The surface this antibody Fv covers, on a PqqD family protein from Thermaceae, is mostly helical. Acidic and nonpolar side chains lie side by side along it, and strands from the two ends of the protein meet at one edge. Every structure and outcome here is a computational prediction, and none comes from an assay.

Here is the target: MYRAAKGLIETDLGEEMVLLNPLNSQMYSLNRTGRIVWQNLADPRRAEQELTRSYGLAPGQAEADIQRVLEQLLSRNLIEDV

And here is the starting antibody: VH: EVQLQESGPGLVKPSETLSLTCTVSGDLRGLYFWNWIRQPPGRALEWMGYIRSSGGTSYSLSLRSRITISRDTSKNQYSLRLSSVTAADTAMYYCALMRYTSRAPDYWGQGTTVTVSS VL: DIVLTQSPSSLSASVGDRVTITCRASESLFSNNLNFLHWFQQKPGKAPKLLIYLASRLQSGVPSRFSGSGSGTDFTLTISSLQPEDFATYYCQQSVDGTVTFGQGTKLEIK

We number each chain sequentially, without an antibody numbering scheme. Binder residues are labelled heavy or light, and all others belong to the target. At the outset, heavy CDR1 lies by the target's Asp43 and Arg45, heavy CDR2 by Glu63, and heavy CDR3 stretches from Glu63 past Glu71 to Asp81. The light chain covers Glu71, Leu74 and Ser75. Each variant is built on the best design so far, which we call the template, and judged against it.

Where heavy Ser53Ala and heavy Arg103Ser are made together, predicted affinity drops sharply. In the template, heavy Ser53 in CDR2 only grazes Glu63, while heavy Arg103 in CDR3 forms a salt bridge with Glu71. The variant has no reliable docking. Losing the charge pair is a plausible cause, but this variant cannot separate the two substitutions.

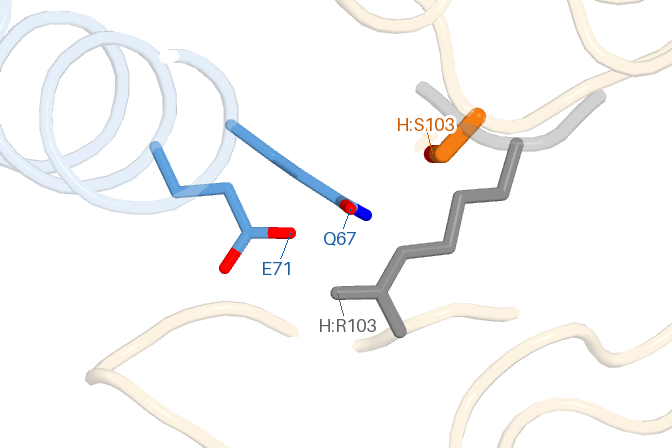
Heavy Arg103Ser is overlaid on the template's pose near Gln67 and Glu71, with the old side chain gray, the new one orange and target residues blue. Each close-up shows one of several predicted models, with close polar atoms joined by dashes; the description keeps to bonds found in a majority of the models.

We evaluate heavy Ser53Arg with light Leu54Ser, and the pair badly hurts modelled binding. Both original residues make only glancing contact, the serine with Glu63 and the leucine, in light CDR2, with Leu74. No convincing complex emerges. The arginine may be too bulky, or the leucine may support its neighbours; these faint contacts don't tell us.

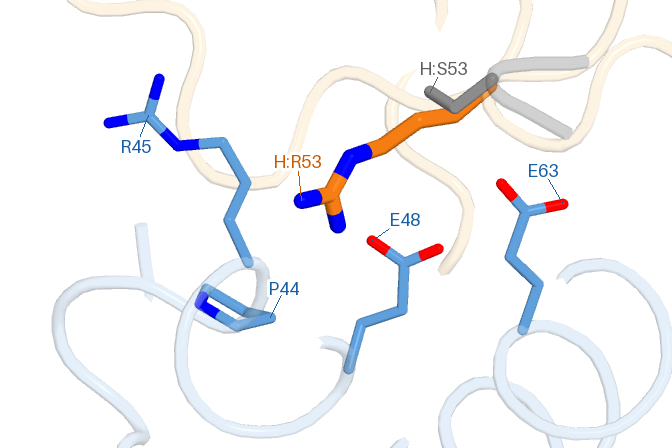
Heavy Ser53Arg is overlaid on the template's pose near Pro44, Arg45, Glu48 and Glu63.

With light Arg57Ile, the binder is predicted to hold the target far less firmly. This CDR2 arginine rests against Leu74, and with isoleucine the placement becomes uncertain. A nonpolar neighbour for a leucine sounds reasonable, but the site seems to need arginine's reach or its polar tip.

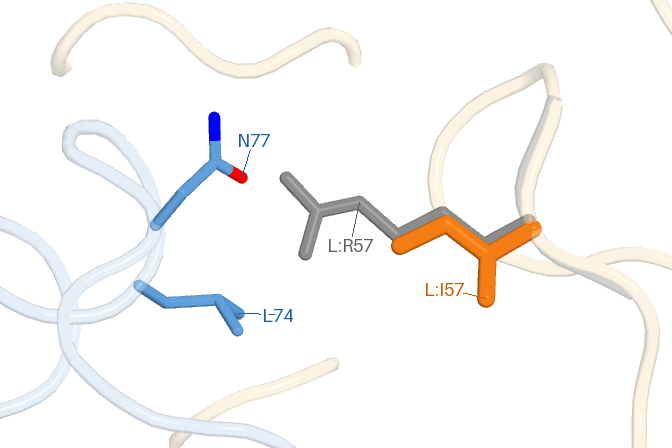
Light Arg57Ile is overlaid on the template's pose near Leu74 and Asn77.

For heavy Arg103Gly, the computed call is much worse. Glycine has no side chain to pair with Glu71, and no dependable pose is found. The loss of this arginine now stands alone, which suggests that the salt bridge is an anchor, although glycine may also loosen the loop.

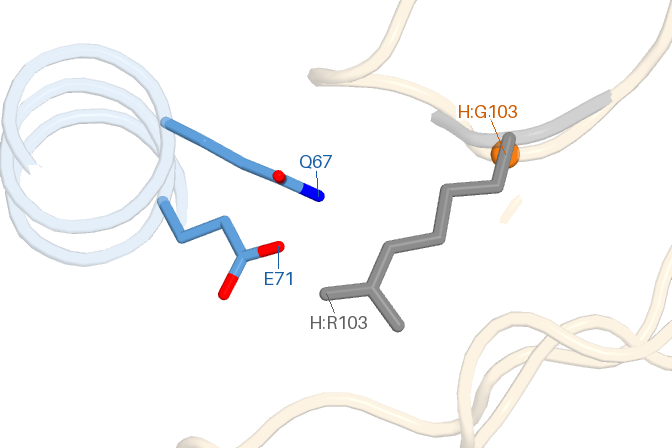
Heavy Arg103Gly is overlaid on the template's pose near Gln67 and Glu71.

Heavy Tyr100Asn is predicted to give a much poorer binder than the template. The CDR3 tyrosine packs against Glu63 and Gln67, hydrogen-bonding to the first and, through its backbone, to the second. With asparagine we get no trustworthy docking. A short, polar side chain probably cannot cover this stretch of helix.

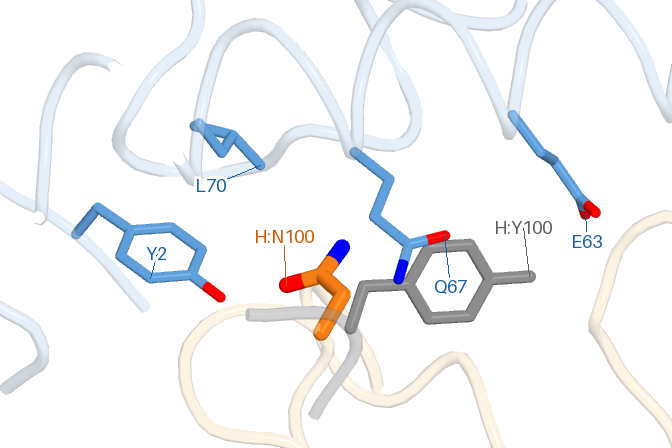
Heavy Tyr100Asn is overlaid on the template's pose near Tyr2, Glu63, Gln67 and Leu70.

For the variant with heavy Ser54Tyr and heavy Tyr100Val, computed affinity declines steeply. Heavy Ser54 in CDR2 sits against Pro59 and hydrogen-bonds to Glu63 through both side chain and backbone. The variant finds no settled pose. A ring may crowd the serine's place, valine may fall short of the helix, or both.

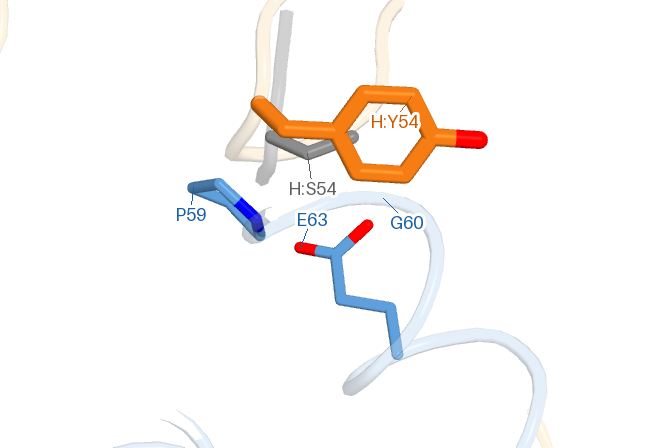
Heavy Ser54Tyr is overlaid on the template's pose near Pro59, Gly60 and Glu63.

Where heavy Gly56Ala and heavy Tyr100Met are made, predicted affinity climbs. Heavy position 56, in CDR2, has no lasting target contact before or after. The methionine gives up tyrosine's hydrogen bond to Glu63 but keeps the other contacts and adds Ile66 and Leu70, as a flexible, nonpolar chain might. Light Leu34 also gains Glu71, and light Arg57 bonds to the backbone of Leu74. The contacts point toward methionine, though neither substitution is tested alone. Both enter the template.

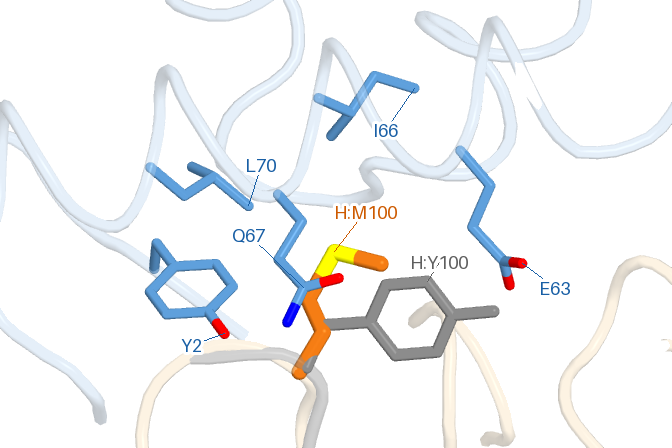
Heavy Tyr100Met is shown with Tyr2, Glu63, Ile66, Gln67 and Leu70.

Next we evaluate heavy Arg52His, which severely hurts predicted binding. In the template, this CDR2 arginine lies against Glu63, forms a salt bridge with it and hydrogen-bonds to Gln67. Histidine, shorter and mostly uncharged, yields no credible complex. We infer that Glu63 wants a long, positive partner.

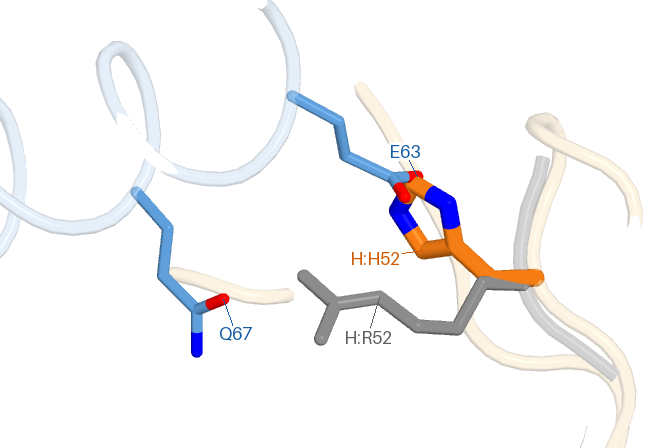
Heavy Arg52His is overlaid on the template's pose near Glu63 and Gln67.

With light Phe36Trp, the modelled binder holds the target about as firmly. The CDR1 phenylalanine just brushes Glu71, and the larger ring packs against it. Meanwhile light Leu34 loses Glu71, heavy Met100 loses Ile66, and heavy Arg99 loses its bond to the Val82 backbone. Gain and losses appear to cancel, and phenylalanine stays.

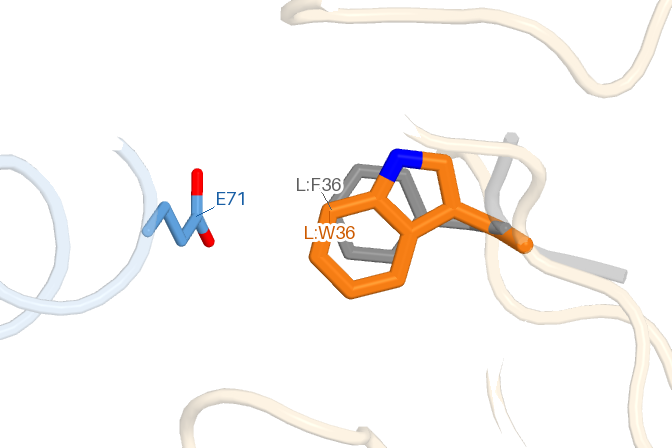
Light Phe36Trp is shown with Glu71.

For light Leu34Val, the prediction comes out worse. Leucine in this CDR1 position spans Glu71 and Ser75, whereas valine reaches only Ser75. Both are nonpolar, so the missing length is the likely explanation.

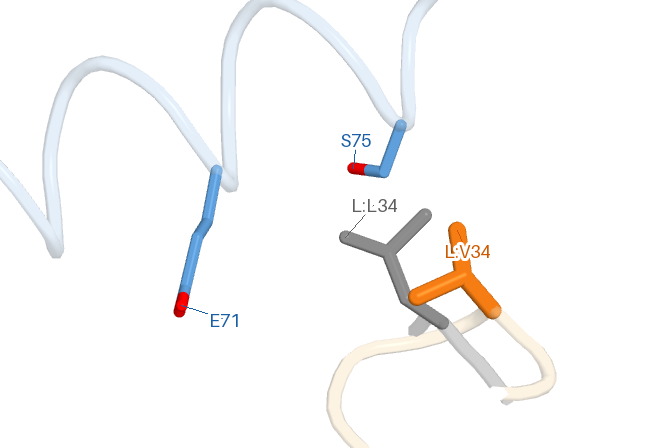
Light Leu34Val is shown with Glu71 and Ser75.

Heavy Ser53Asn makes what is likely, by computation, a better binder than the template. Serine here has by now a backbone hydrogen bond to Glu63, and asparagine simply keeps it. Elsewhere, heavy Thr101 gains a backbone bond to Tyr2, while heavy Met100 loses its bond to Gln67 and its contact with Leu70. These trades don't clearly explain the improvement. We carry the asparagine forward.

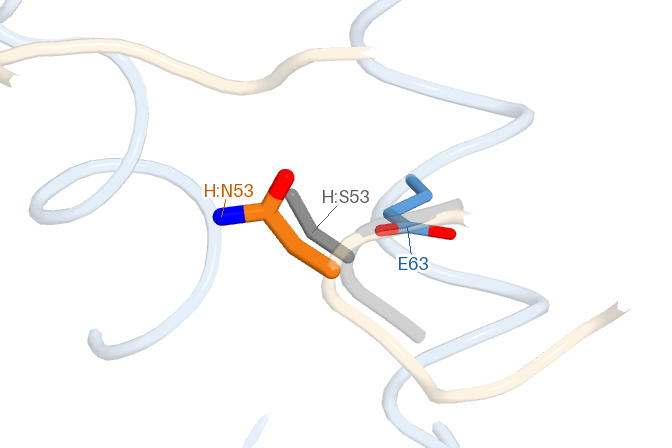
Heavy Ser53Asn is shown with Glu63.

For the variant combining heavy Leu31Arg and heavy Arg99Ser, expected affinity falls a long way. Heavy Leu31 in CDR1 nestles among Pro44, Arg45, Glu48 and Ile66, and heavy Arg99 in CDR3 forms a salt bridge with Asp81. The variant cannot be placed with confidence. It puts a positive charge beside Arg45 and removes a charge pair, and either could be responsible.

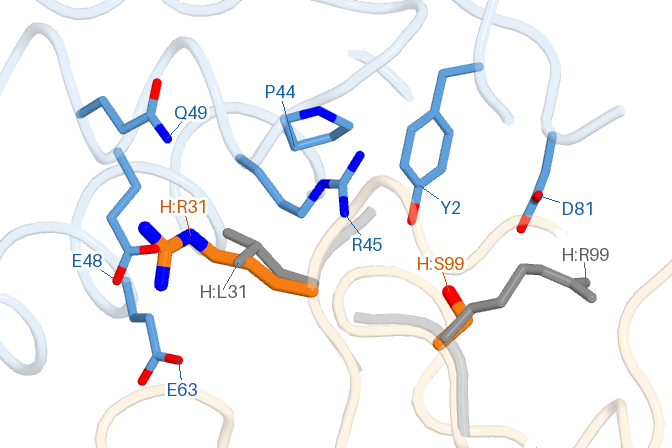
Heavy Leu31Arg and heavy Arg99Ser are overlaid on the template's pose near Tyr2, Pro44, Arg45, Glu48 and Asp81.

Where light Asn32Trp is made, modelled affinity slips. The CDR1 asparagine packs against Glu71 and hydrogen-bonds to it and to the backbone of Arg68. Tryptophan merely leans on Arg68. Heavy Phe33 picks up Gln67, but the bonds from heavy Thr101 to Tyr2 through its backbone, and from light Arg57 to Leu74, disappear. A compact amide seems to suit this polar spot better than a large ring.

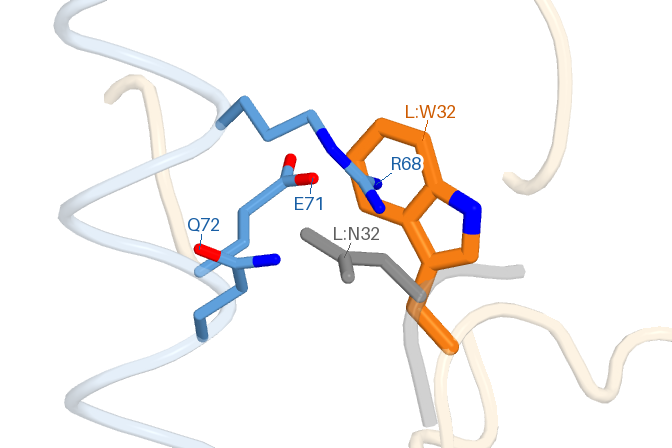
Light Asn32Trp is shown with Arg68, Glu71 and Gln72.

We evaluate heavy Tyr32Phe, and it neither helps nor hurts predicted binding to any clear degree. Neither ring at this CDR1 position stays in touch with the target, and the only loss is heavy Thr101's packing against Glu71. The hydroxyl appears dispensable, but the template keeps its tyrosine.

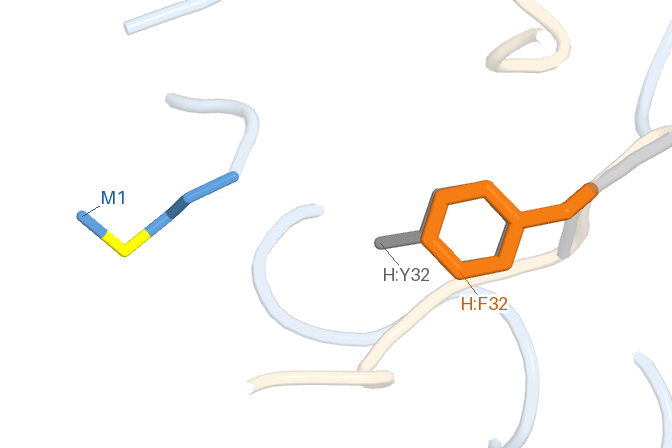
Heavy Tyr32Phe is shown with Met1.

With light Leu34Glu, the binder is expected to hold the target less firmly. Like valine, glutamate keeps Ser75 and loses Glu71, and heavy Thr101's backbone bond to Tyr2 goes too. Glutamate has the length, but its charge is presumably unwelcome beside Glu71. Together the two variants argue for both reach and nonpolar character.

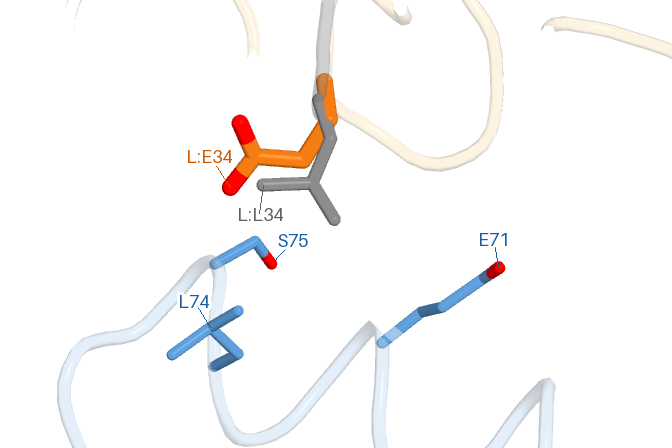
Light Leu34Glu is shown with Glu71, Leu74 and Ser75.

For heavy Thr101Gly, the computed call is better. This CDR3 threonine hydrogen-bonds to Tyr2 and Asp81 and packs against Tyr2, Leu70 and Glu71; glycine makes only a backbone bond to Gln67. But look at the neighbours. Heavy Arg99 now rests on Tyr2, and heavy Met100 bonds to Tyr2 through its backbone and regains Leu70, although heavy Arg52 loses Gln67 and light Arg57 stops packing against Leu74. Removing the side chain may let the loop settle more snugly. Glycine joins the template.

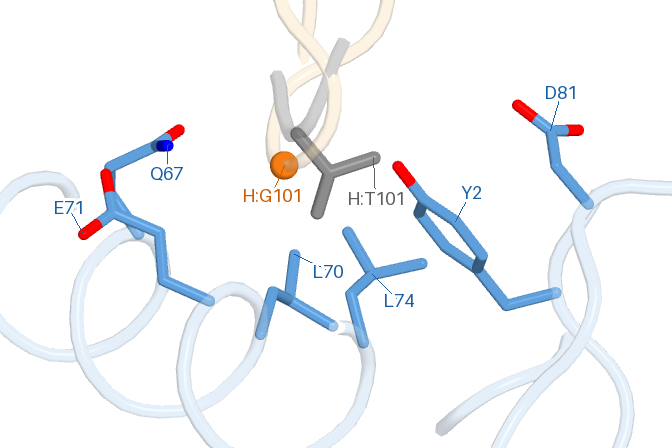
Heavy Thr101Gly is shown with Tyr2, Gln67, Leu70, Glu71, Leu74 and Asp81.

Heavy Gly101Met is predicted to make a far poorer binder than the template. Methionine trades the bond to Gln67 for packing against Tyr2, Leu70, Leu74 and Ile79, and the two arginine contacts just lost return. However, heavy Met100 lets go of Leu70, and both it and heavy Ser102 lose their backbone bonds to Tyr2. As with threonine, a side chain here seems to win contacts for itself at the loop's expense.

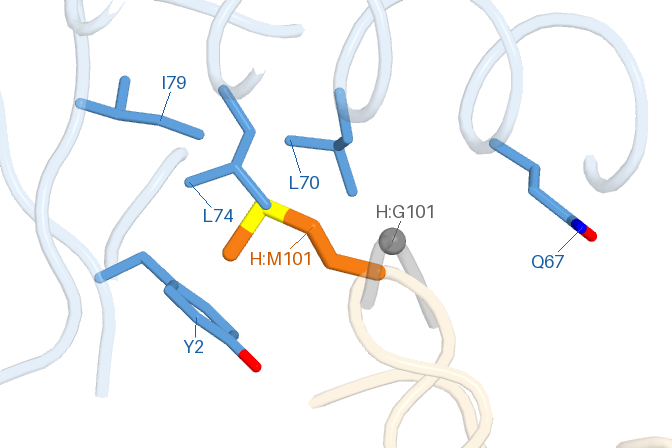
Heavy Gly101Met is shown with Tyr2, Gln67, Leu70, Leu74 and Ile79.

For the heavy Leu31Tyr variant, predicted affinity declines heavily. Leucine fits against Pro44, Arg45 and Ile66, and with tyrosine no reliable complex is found. The niche probably has too little room for a larger, more polar side chain, which would also fit the earlier variant with arginine here.

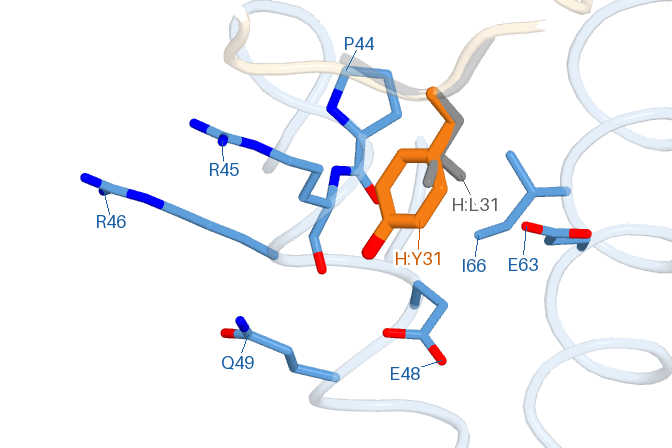
Heavy Leu31Tyr is overlaid on the template's pose near Pro44, Arg45, Glu48 and Ile66.

The best design overall therefore carries heavy Ser53Asn, Gly56Ala, Tyr100Met and Thr101Gly, with the light chain unchanged. It is predicted to bind far better than the starting antibody, and its interface is modelled with confidence.

Here is its sequence: VH: EVQLQESGPGLVKPSETLSLTCTVSGDLRGLYFWNWIRQPPGRALEWMGYIRNSGATSYSLSLRSRITISRDTSKNQYSLRLSSVTAADTAMYYCALMRMGSRAPDYWGQGTTVTVSS VL: DIVLTQSPSSLSASVGDRVTITCRASESLFSNNLNFLHWFQQKPGKAPKLLIYLASRLQSGVPSRFSGSGSGTDFTLTISSLQPEDFATYYCQQSVDGTVTFGQGTKLEIK

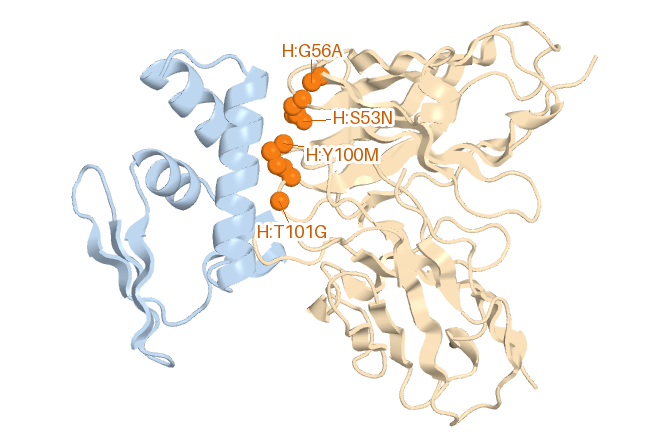
The whole final complex is shown with the target pale blue, the binder pale orange and the side chains that differ from the start as orange spheres.

So what does this target want? The predictions favor long, positive partners for its acids: heavy Arg52 for Glu63 and heavy Arg103 for Glu71. Heavy Arg99 does the same for Asp81, and small, polar heavy Ser54 bonds to Glu63, though neither is tested alone. Between the charges, the predictions favor nonpolar side chains of the right size: heavy Leu31 by Pro44, Arg45 and Ile66, heavy Met100 reaching Ile66 and Leu70, and light Leu34 across Glu71, Leu74 and Ser75. They favor glycine at heavy 101, with the surrounding backbone bonding to Tyr2 and Gln67, asparagine at heavy 53 and light 32, and arginine at light 57 by the Leu74 backbone.

They disfavor removing those arginines, adding bulk at heavy 31, heavy 101 or light 32, putting a short, polar residue at heavy 100, and making light 34 shorter or acidic. Above all, they favor a loop that fits as a whole over a single side chain that touches more of the target.